The target is GTP-dependent dephospho-CoA kinase from Halobacteria, an enzyme of coenzyme A synthesis. The site spans helix, strand and loop segments and is rich in acidic side chains.

Target sequence: MSDVVLELPSDLRHELKEPLGRIYTDTAALLADAGDPIIAVGDMVTYHLIEAGRTPDLALVDERTERSAVDADVAAAIDGFDRTLSVDNPAATLTADLLAALRDGLDSDETTLLDVDGEEDLATLPAVLAAPAGASVVYGQPDEGMVLADCDDTARDRVRSLLERMDGDAERAIALVSN

Starting binder, an antibody Fv: VH: QVQLQESGAELVRPGASVKLSCKASGYTFTEFKMNWVKQRPGQGLEWIGNINAGNGRTNYNQKFKDKATLTVDKSSNTAYIQLSSPTSEDSAVYYCTRRGKKYDYWGQGTTLTVSA VL: DIQLTQSPALMSASPGEKVTMTCSASSSVLQVYWYQQKPRSSPKPWIYLNSNLASGVPARFSGSGSGTSYSLTISSMEAEDAATYYCQQRFAAFWTFGGGTKLELK

A model of the two together, with the target as the first chain:
């Protein structure tokens, strides 16, 4: 069982619904504005970026996307990453294994897929914090599209504040994803 | 340093199954896919397929799906290609290669000769 | 299935000449890789993601292209550049190689 470092309290959920950046419905337009590296969170986001010709430098997926014909296309697309790491991350948590794998993927010279057993969506926060200047984190906003989060100091400050309001050891979480 | 060490040259009769190996070192074997590439004498490169060393999932070029079987042994960091019912058309150099964004790493190649 | 056609199949160049070889795809591809292979040796990564030189590749090499048309250029031929060059495209986990361009020293 992976060591849980942070848990999301129920009262913070409303704040996480506010997007960390601009929402796009056109993947080509998103990619025109995206920086480098690109970190993708979610199976469908990862698929759309790959379909549009940009394999993310790092992606987090749980491979539990809805069962349909699209599921086969998504599975085929994510099979195109150079490197795959497997981690456990229960819903509404950030585990030590996830945080360490996130740092490892950010440091990798290969396109890296984190295959998450559990849920990957909360990893958006440490990804924005840990990514280098100029990076973009892309994640899904249900029923609205994809959010492009620029990993600038304003975004990092917001994310740090959110992590510090979660239950658990925020200082340890930040240390695990930091250089 | 990433290294891929392939097995030595093989001479086999037609129909005698053959299994070639590729031993990996210098990286975490189970995190990457191993690709196999065929090159007949004086010919170009043909991709055969790959295998995810972590979960054993394979993808094959349709041309080779009934000819080649890819496997791994995690305990020895070794990938294998088995060729069923070899013919003279299977005489070639077989390369293993580990995919990367900037760098692919290639074995030295194994020469297979299928001779009556 | 995407087909890659390299042209010419065989060419020669004198030292100092500019060399250009092409890789044409049967349908649009986004990113192309190039490999150099000398006799009795495994292919070596040469150019990745259309235009980036692999480590140790001389600056006289360049890659360009988009859509269905890609090229590798040597600004000034040197004797050591005589080799066969392969283009490759990748679609998810699947690879396709071109047929190769053999470059000989004239």
């Amino acid at each position: 069982m992976s060591d849980v470092v942070l848990e999301l309290p129920s009262d913070l959920r409303h704040e996480l619904k506010e997007p960390l950046g601009r929402i796009y419905t056109d993947t080509a337009a998103l990619l025109a504005d995206a920086g480098d590296p690109i970190i993708a969170v979610g199976d469908m986001v990862t698929y759309h970026l790959i379909e549009a010709g940009r394999t993310p430098d790092l992606a987090l997926v749980d491979e539990r996307t809805e069962r349909s014909a699209v599921d086969a296309d998504v599975a085929a697309a994510i099979d195109g990453f150079d490197r795959t790491l497997s981690v456990d991350n229960p819903a509404a948590t950030l585990t030590a294994d996830l945080l360490a794998a996130l740092r490892d993927g950010l440091d990798s010279d290969e396109t890296t897929l984190l295959d998450v057993d559990g849920e990957e969506d909360l990893a958006t926060l440490p990804a924005v914090l840990a990514a280098p200047a100029g990076a973009s984190v892309v994640y899904g906003q249900p029923d609205e599209g994809m959010v492009l989060a620029d990993c600038d100091d304003t975004a990092r400050d917001r994310v740090r504040s959110l992590l510090e309001r979660m239950d658990g050891d925020a200082e340890r979480a930040i240390a695990l994803v930091s250089n | 340093q990433v290294q891929l060490q392939e097995s030595g040259a093989e001479l086999v009769r037609p129909g005698a199954s053959v299994k070639l190996s590729c031993k990996a070192s210098g990286y975490t074997f189970t995190e990457f896919k191993m690709n196999w590439v065929k090159q007949r004498p004086g010919q170009g490169l043909e991709w055969i397929g790959n295998i995810n060393a972590g979960n054993g999932r394979t993808n094959y070029n349709q041309k080779f799906k009934d000819k080649a079987t890819l496997t791994v042994d995690k305990s020895s960091n070794t990938a294998y290609i088995q060729l069923s019912s070899p013919t003279s058309e299977d005489s070639a150099v077989y390369y293993c290669t580990r995919r990367g964004k900037k760098y692919d790493y290639w074995g030295q190649g194994t020469t297979l000769t299928v001779s009556a | 299935d995407i087909q890659l056609t390299q042209s010419p199949a065989l060419m020669s160049a004198s030292p100092g000449e500019k060399v250009t070889m092409t890789c044409s795809a049967s349908s649009s591809v986004l990113q192309v890789y190039w490999y150099q292979q000398k006799p009795r040796s495994s292919p070596k990564p040469w150019i990745y993601l259309n235009s980036n030189l692999a480590s140790g590749v001389p600056a006289r090499f360049s890659g360009s292209g988009s859509g269905t048309s890609y090229s590798l250029t040597i600004s000034s031929m040197e004797a050591e550049d005589a080799a066969t060059y392969y283009c490759q495209q990748r679609f998810a986990a699947f690879w396709t190689f071109g047929g190769g361009t053999k470059l000989e020293l004239k």

Binder residues carry the prefix H: (heavy chain) or L: (light chain) and are numbered sequentially along each chain, not by an antibody scheme. Target residues have no prefix. Each candidate is made from the parent sequence, the best design so far. All structures, and all judgments of whether binding rises, falls or holds, are computed rather than measured.

Q: H:Arg98 forms a salt bridge with Glu110, and L:Ala93 rests against Asp79. If H:arginine 98 changes to tyrosine and L:alanine 93 to leucine, would you predict a stronger or weaker binder?

A: Far weaker in the prediction, so the parent sequence stays. No reliable pose emerges. Losing the charge pair or crowding Asp79 could be responsible.

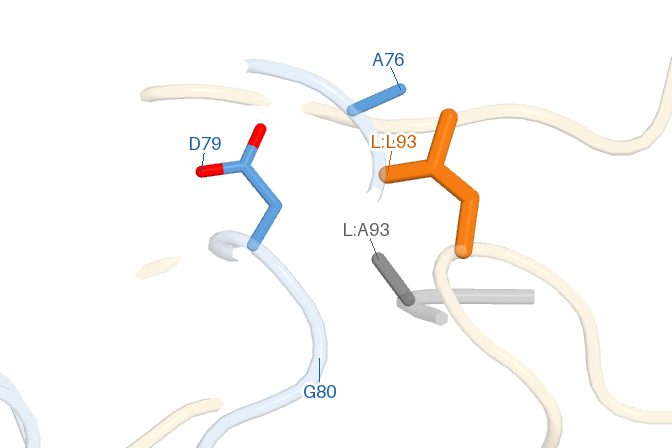
L:alanine 93 to leucine near Ala76, Asp79 and Gly80, with the old side chain gray, the new one orange and target residues blue. Here and below, any dashes link polar atoms that lie close in one sampled model; the text follows the consensus of the predictions, so the two can differ.

Q: H:Lys33 pairs with Asp79 and hydrogen-bonds to the backbones of Asp79 and Phe81. H:Arg99 pairs with Asp82 and bonds to the Gly80 backbone. What's the binding verdict on H:lysine 33 to histidine with H:arginine 99 to leucine?

A: Unfavorable: weaker predicted binding. H:His33 keeps its packing and backbone bond at Asp79, while H:Leu99 only grazes Asp82. Both salt bridges vanish, suggesting that these aspartates need positive partners.

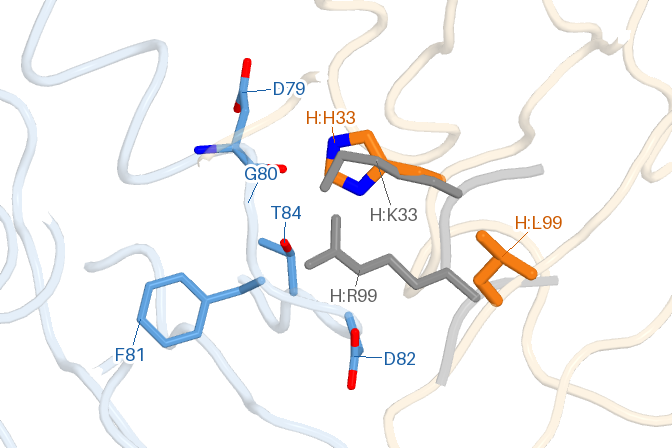
H:lysine 33 to histidine and H:arginine 99 to leucine, near Asp79, Gly80, Phe81 and Asp82.

Q: H:Glu31 pairs with Arg83, lies against Arg83 and Leu85, and shares a backbone hydrogen bond with Thr84. H:Gly100 brushes Asp82 and Glu110. Following H:glutamate 31 to lysine and H:glycine 100 to glutamine, how does the candidate compare with the parent sequence?

A: It is predicted to bind far worse, and its placement is uncertain. Lysine may repel Arg83, and glutamine may be too long for the space.

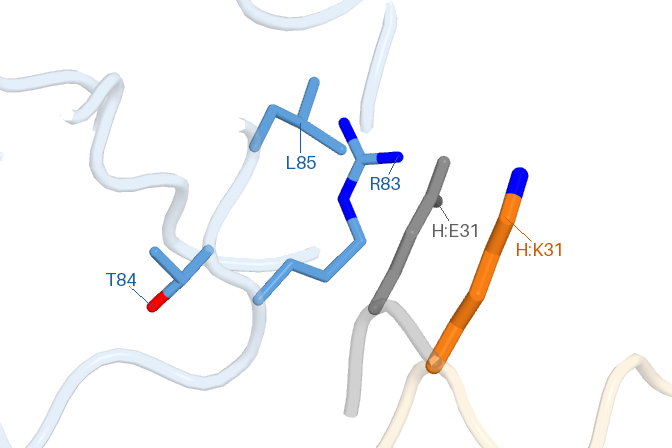
H:glutamate 31 to lysine, near Arg83, Thr84 and Leu85.

Q: H:Phe32 sits against Asp82, Arg83 and Glu110, and H:Asn59 hydrogen-bonds to Asp79. True or false: with H:phenylalanine 32 to tyrosine and H:asparagine 59 to glutamine, the candidate no longer binds as well as the parent sequence.

A: True, predicted binding is far weaker. Both mutations are conservative, and without a dependable pose, contacts cannot explain the drop.

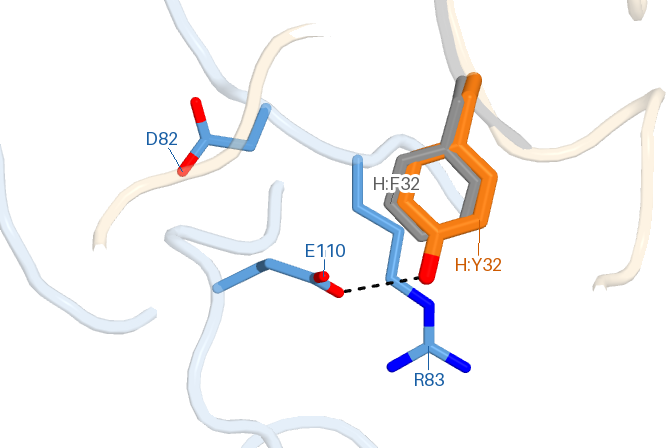
H:phenylalanine 32 to tyrosine, near Asp82, Arg83 and Glu110.

Q: H:Phe32 touches Asp82, Arg83 and Glu110, while H:Arg57 forms a salt bridge with Asp79. Would you call the result of H:phenylalanine 32 to aspartate and H:arginine 57 to aspartate a stronger or weaker binder?

A: Much weaker, as modelled, with no settled pose. Two new carboxylates facing an acidic surface probably bring repulsion.

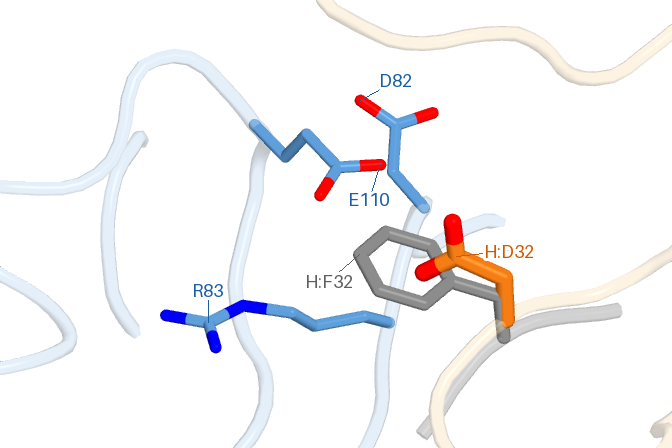
H:phenylalanine 32 to aspartate, near Asp82, Arg83 and Glu110.

Q: H:Glu31 engages the strand from Arg83 to Leu85, and H:Gly100 skims Asp82 and Glu110. What's the verdict on H:glutamate 31 to isoleucine with H:glycine 100 to tyrosine?

A: Unfavorable: far weaker computed binding, with no trustworthy pose. Isoleucine cannot form a salt bridge with Arg83, and a ring may not fit where glycine does.

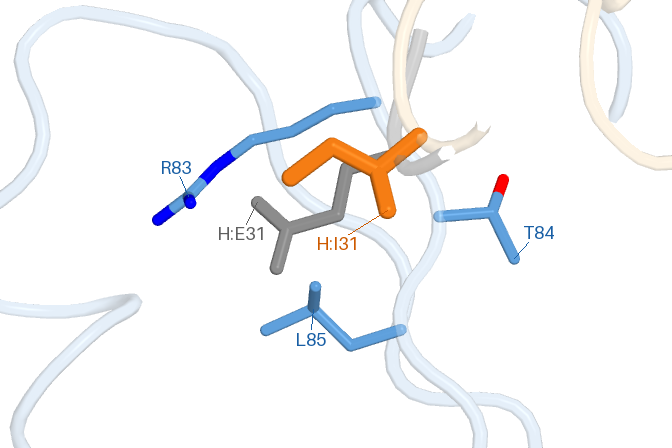
H:glutamate 31 to isoleucine, near Arg83, Thr84 and Leu85.

Q: H:Glu31 pairs with Arg83, and H:Arg99 holds Gly80 and Asp82. Following H:glutamate 31 to aspartate and H:arginine 99 to lysine, how does binding compare with that of the parent sequence?

A: It is predicted to be far worse. H:Asp31 keeps the packing and backbone bond but loses the salt bridge, and H:Lys99 scarcely reaches Asp82. H:Lys101 loses its backbone bond to Asp82 and, with the next two residues, gains contact with Asp109. Both charges are preserved, so reach and shape apparently matter too.

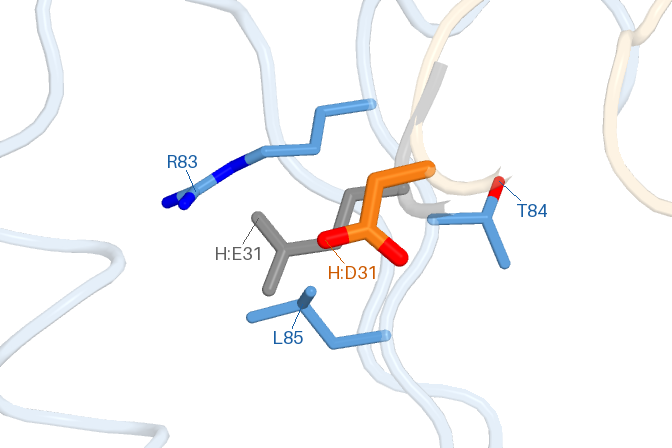
H:glutamate 31 to aspartate, near Arg83, Thr84 and Leu85.

Q: H:Arg57 pairs with Asp79, and H:Gly100 lightly contacts Asp82 and Glu110. True or false: with H:arginine 57 to phenylalanine and H:glycine 100 to aspartate, the candidate no longer binds as well as the parent sequence.

A: True, it is expected to bind far less well and cannot be placed reliably. Removing a positive charge and adding an acid among acids are both plausible causes.

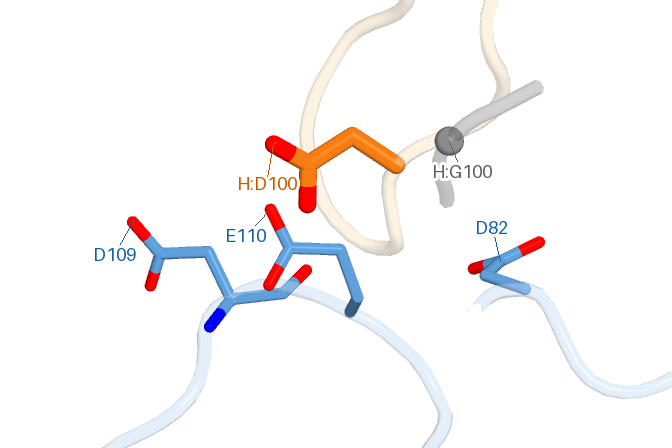
H:glycine 100 to aspartate, near Asp82, Asp109 and Glu110.

Q: H:Arg57 bridges to Asp79, whereas L:Arg90 has no consistent target contact. Would H:arginine 57 to tyrosine and L:arginine 90 to histidine give a stronger or weaker binder?

A: Far weaker, by prediction. H:Tyr57 leans on Asp79 without a salt bridge, L:His90 still makes no lasting contact, and L:Ala93 leaves Asp79. New contacts from H:Lys101 to Asp109 and L:Leu30 to Arg54 seem not to compensate.

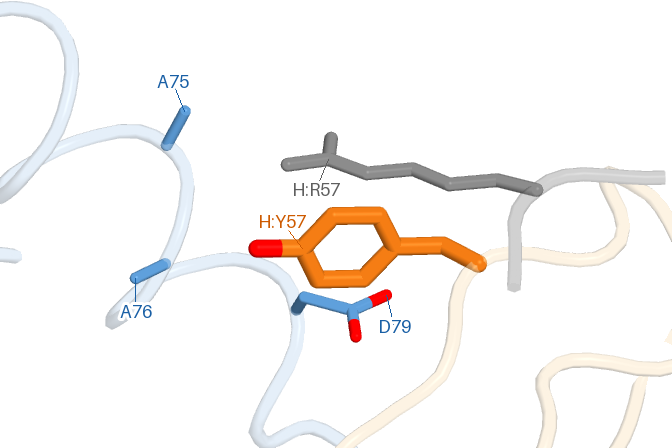
H:arginine 57 to tyrosine, near Ala75, Ala76 and Asp79.

Q: H:Phe32 lies against Asp82, Arg83 and Glu110, and H:Arg57 pairs with Asp79. What's the verdict on H:phenylalanine 32 to lysine with H:arginine 57 to phenylalanine?

A: Unfavorable: much weaker predicted binding and an uncertain pose. Net charge is unchanged, which suggests that the placement of ring and charge matters.

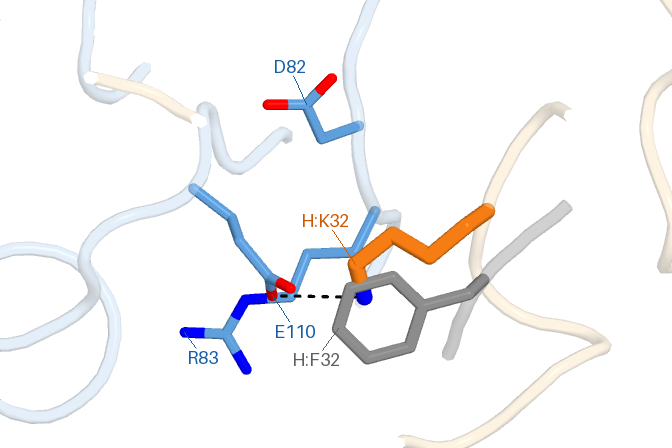
H:phenylalanine 32 to lysine, near Asp82, Arg83 and Glu110.

Q: H:Glu31 bridges to Arg83, and L:Ala92 grazes Ala76, Ala77 and Gly80. Following H:glutamate 31 to arginine and L:alanine 92 to isoleucine, how does the candidate compare with the parent sequence?

A: Its computed binding is far worse, with no credible pose. Arginine may repel Arg83, and isoleucine may crowd the target's helix.

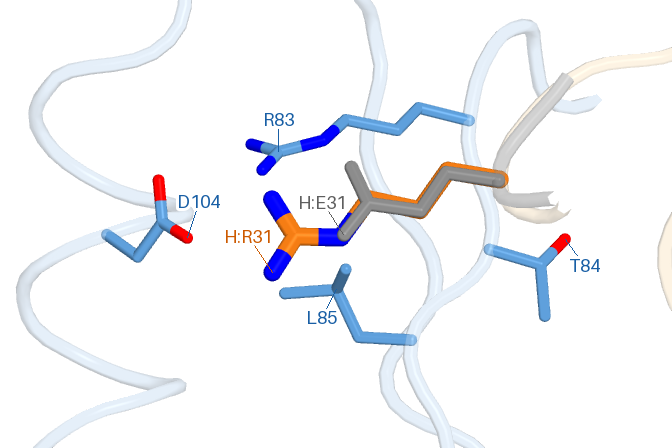
H:glutamate 31 to arginine, laid onto the parent's pose near Arg83, Thr84, Leu85 and Asp104.

Q: H:Lys101 pairs with Asp57 and bonds through its backbone to Asp82, while L:Leu30 rests on Gly53. True or false: with H:lysine 101 to arginine and L:leucine 30 to glutamate, the candidate no longer binds as well as the parent sequence.

A: False; it is predicted to bind better, and both mutations enter the parent sequence. H:Arg101 keeps the old contacts and adds a backbone bond to Glu110 and packing against Thr111. L:Glu30 only brushes Gly53 and Arg54. Arginine's broader tip may fit better, and glutamate may suit the nearby Arg54, but neither is tested alone.

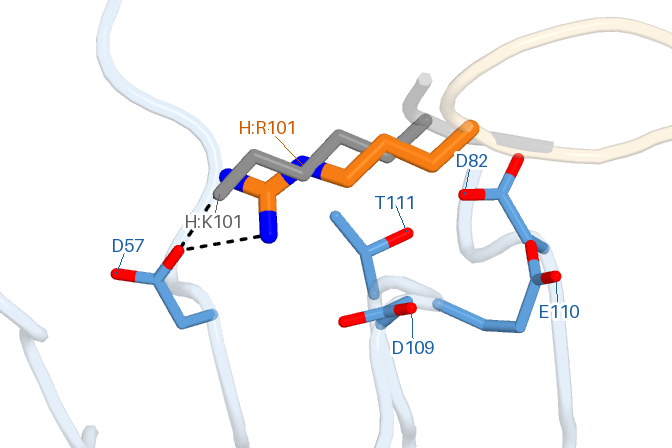
H:lysine 101 to arginine, near Asp57, Asp82, Glu110 and Thr111.

Q: In the new parent sequence, H:Lys102 pairs with Asp109 and L:Ala93 touches Asp79. Would H:lysine 102 to glycine and L:alanine 93 to proline give a stronger or weaker binder?

A: Far weaker in the model, with no dependable pose. Glycine cannot keep the salt bridge, and either mutation could reshape its loop.

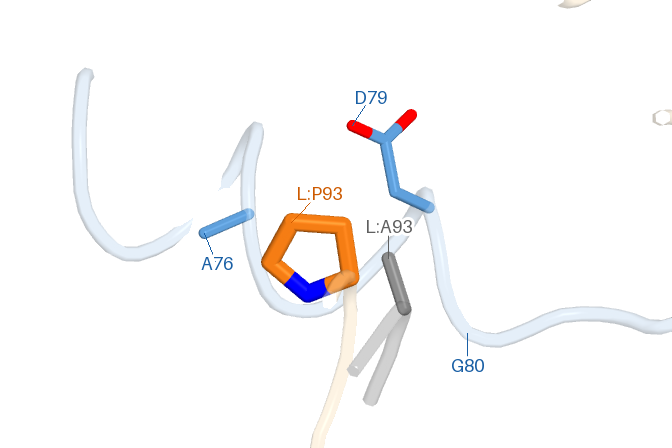
L:alanine 93 to proline, near Ala76, Asp79 and Gly80.

Q: H:Arg101 engages Asp57, Asp82, Glu110 and Thr111, while L:Ala92 skims Ala76, Ala77 and Gly80. What's the verdict on H:arginine 101 to isoleucine with L:alanine 92 to lysine?

A: Unfavorable: far weaker predicted binding. L:Lys92 gains a salt bridge with Glu51 and packs against Ala76 and Ala77. H:Ile101 lies against Glu110 and Thr111 but lacks the Asp57 bridge and the backbone bond to Glu110, losses that may outweigh the gains.

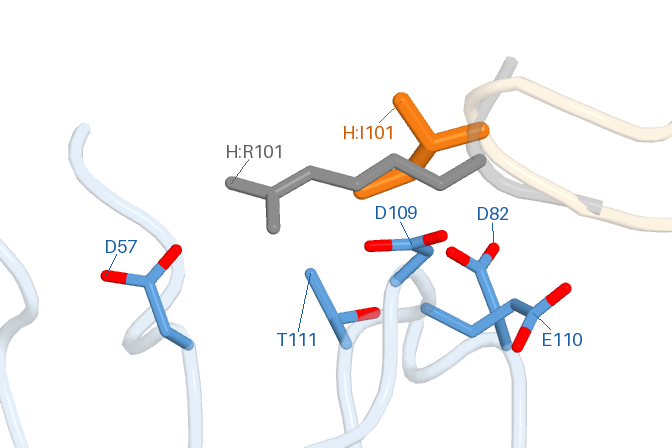
H:arginine 101 to isoleucine, near Asp57, Asp82, Glu110 and Thr111.

Q: H:Arg99 holds Gly80 and Asp82, and H:Gly100 just reaches Asp82 and Glu110. Following H:arginine 99 to phenylalanine and H:glycine 100 to asparagine, how does the candidate compare with the parent sequence?

A: It is predicted to bind far worse. H:Asn100 packs against both acids and hydrogen-bonds to Glu110, but H:Phe99 hardly contacts Asp82. The bonds from H:Asn59 to Asp79 and H:Arg101 to Glu110 also disappear. Losing the arginine is a likely cause.

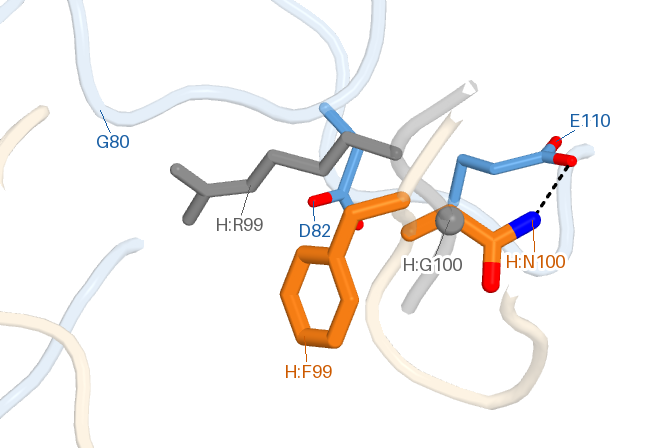
H:arginine 99 to phenylalanine and H:glycine 100 to asparagine, near Gly80, Asp82 and Glu110.

Q: H:Phe32 now rests on Arg83 and Glu110, and H:Gly100 grazes Asp82 and Glu110. True or false: with H:phenylalanine 32 to tyrosine and H:glycine 100 to serine, the candidate no longer binds as well as the parent sequence.

A: False; predicted binding improves, and both mutations are kept. H:Tyr32 preserves the ring's packing, and H:Ser100 hydrogen-bonds to Glu110, plausibly helping because it adds little bulk. H:Lys33 trades its bond to the Asp79 backbone for one to Thr84. H:Arg99 and H:Lys102 gain packing on Gly80 and Asp109 respectively, while H:Glu31 loses its packing on Arg83. Tyrosine's acceptance here casts suspicion on H:Gln59 in the earlier pairing, though the parent sequences differ.

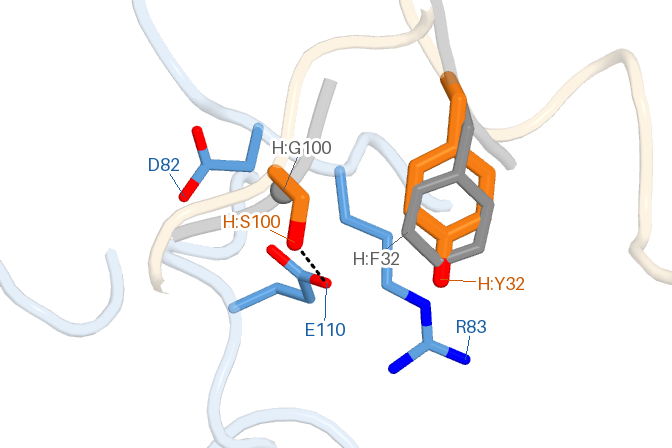
H:phenylalanine 32 to tyrosine and H:glycine 100 to serine, near Asp82, Arg83 and Glu110.

This candidate is the best overall. It carries H:Tyr32, H:Ser100, H:Arg101 and L:Glu30, has a confidently modelled interface, and is predicted to bind far better than the starting design.

Final sequence: VH: QVQLQESGAELVRPGASVKLSCKASGYTFTEYKMNWVKQRPGQGLEWIGNINAGNGRTNYNQKFKDKATLTVDKSSNTAYIQLSSPTSEDSAVYYCTRRSRKYDYWGQGTTLTVSA VL: DIQLTQSPALMSASPGEKVTMTCSASSSVEQVYWYQQKPRSSPKPWIYLNSNLASGVPARFSGSGSGTSYSLTISSMEAEDAATYYCQQRFAAFWTFGGGTKLELK

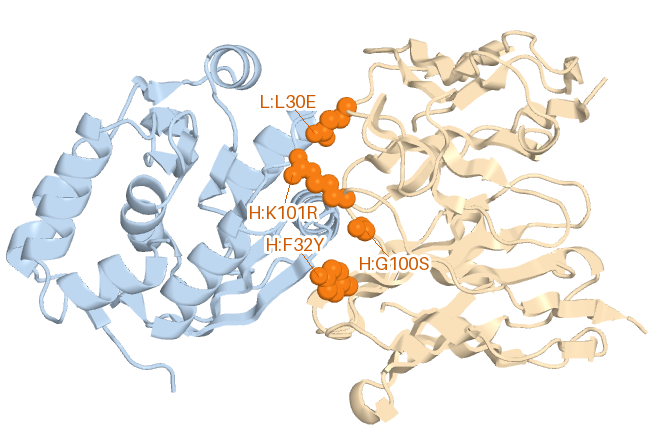
The final complex, with the target pale blue, the binder pale orange and side chains that differ from the start as orange spheres.

The predictions favor positive heavy-chain side chains placed against the target's acids: H:Arg57 at Glu63 and Asp79, H:Lys33 beside Asp79, H:Arg98 at Glu110, H:Arg99 at Asp82, H:Arg101 at Asp57 and H:Lys102 at Asp109. They also favor glutamate at H:31 to reach Arg83, an aromatic ring at H:32, and compact hydrogen-bonding residues at H:59 and H:100. Small alanines at L:92 and L:93 sit against the target's helix.

Because the mutations come in pairs, each single-position lesson is an inference. With that caution, the predictions argue against removing the interface arginines, shortening salt-bridge partners, facing Arg83 with a positive charge, putting acids at H:32, H:57 or H:100, or filling H:100 with a large side chain.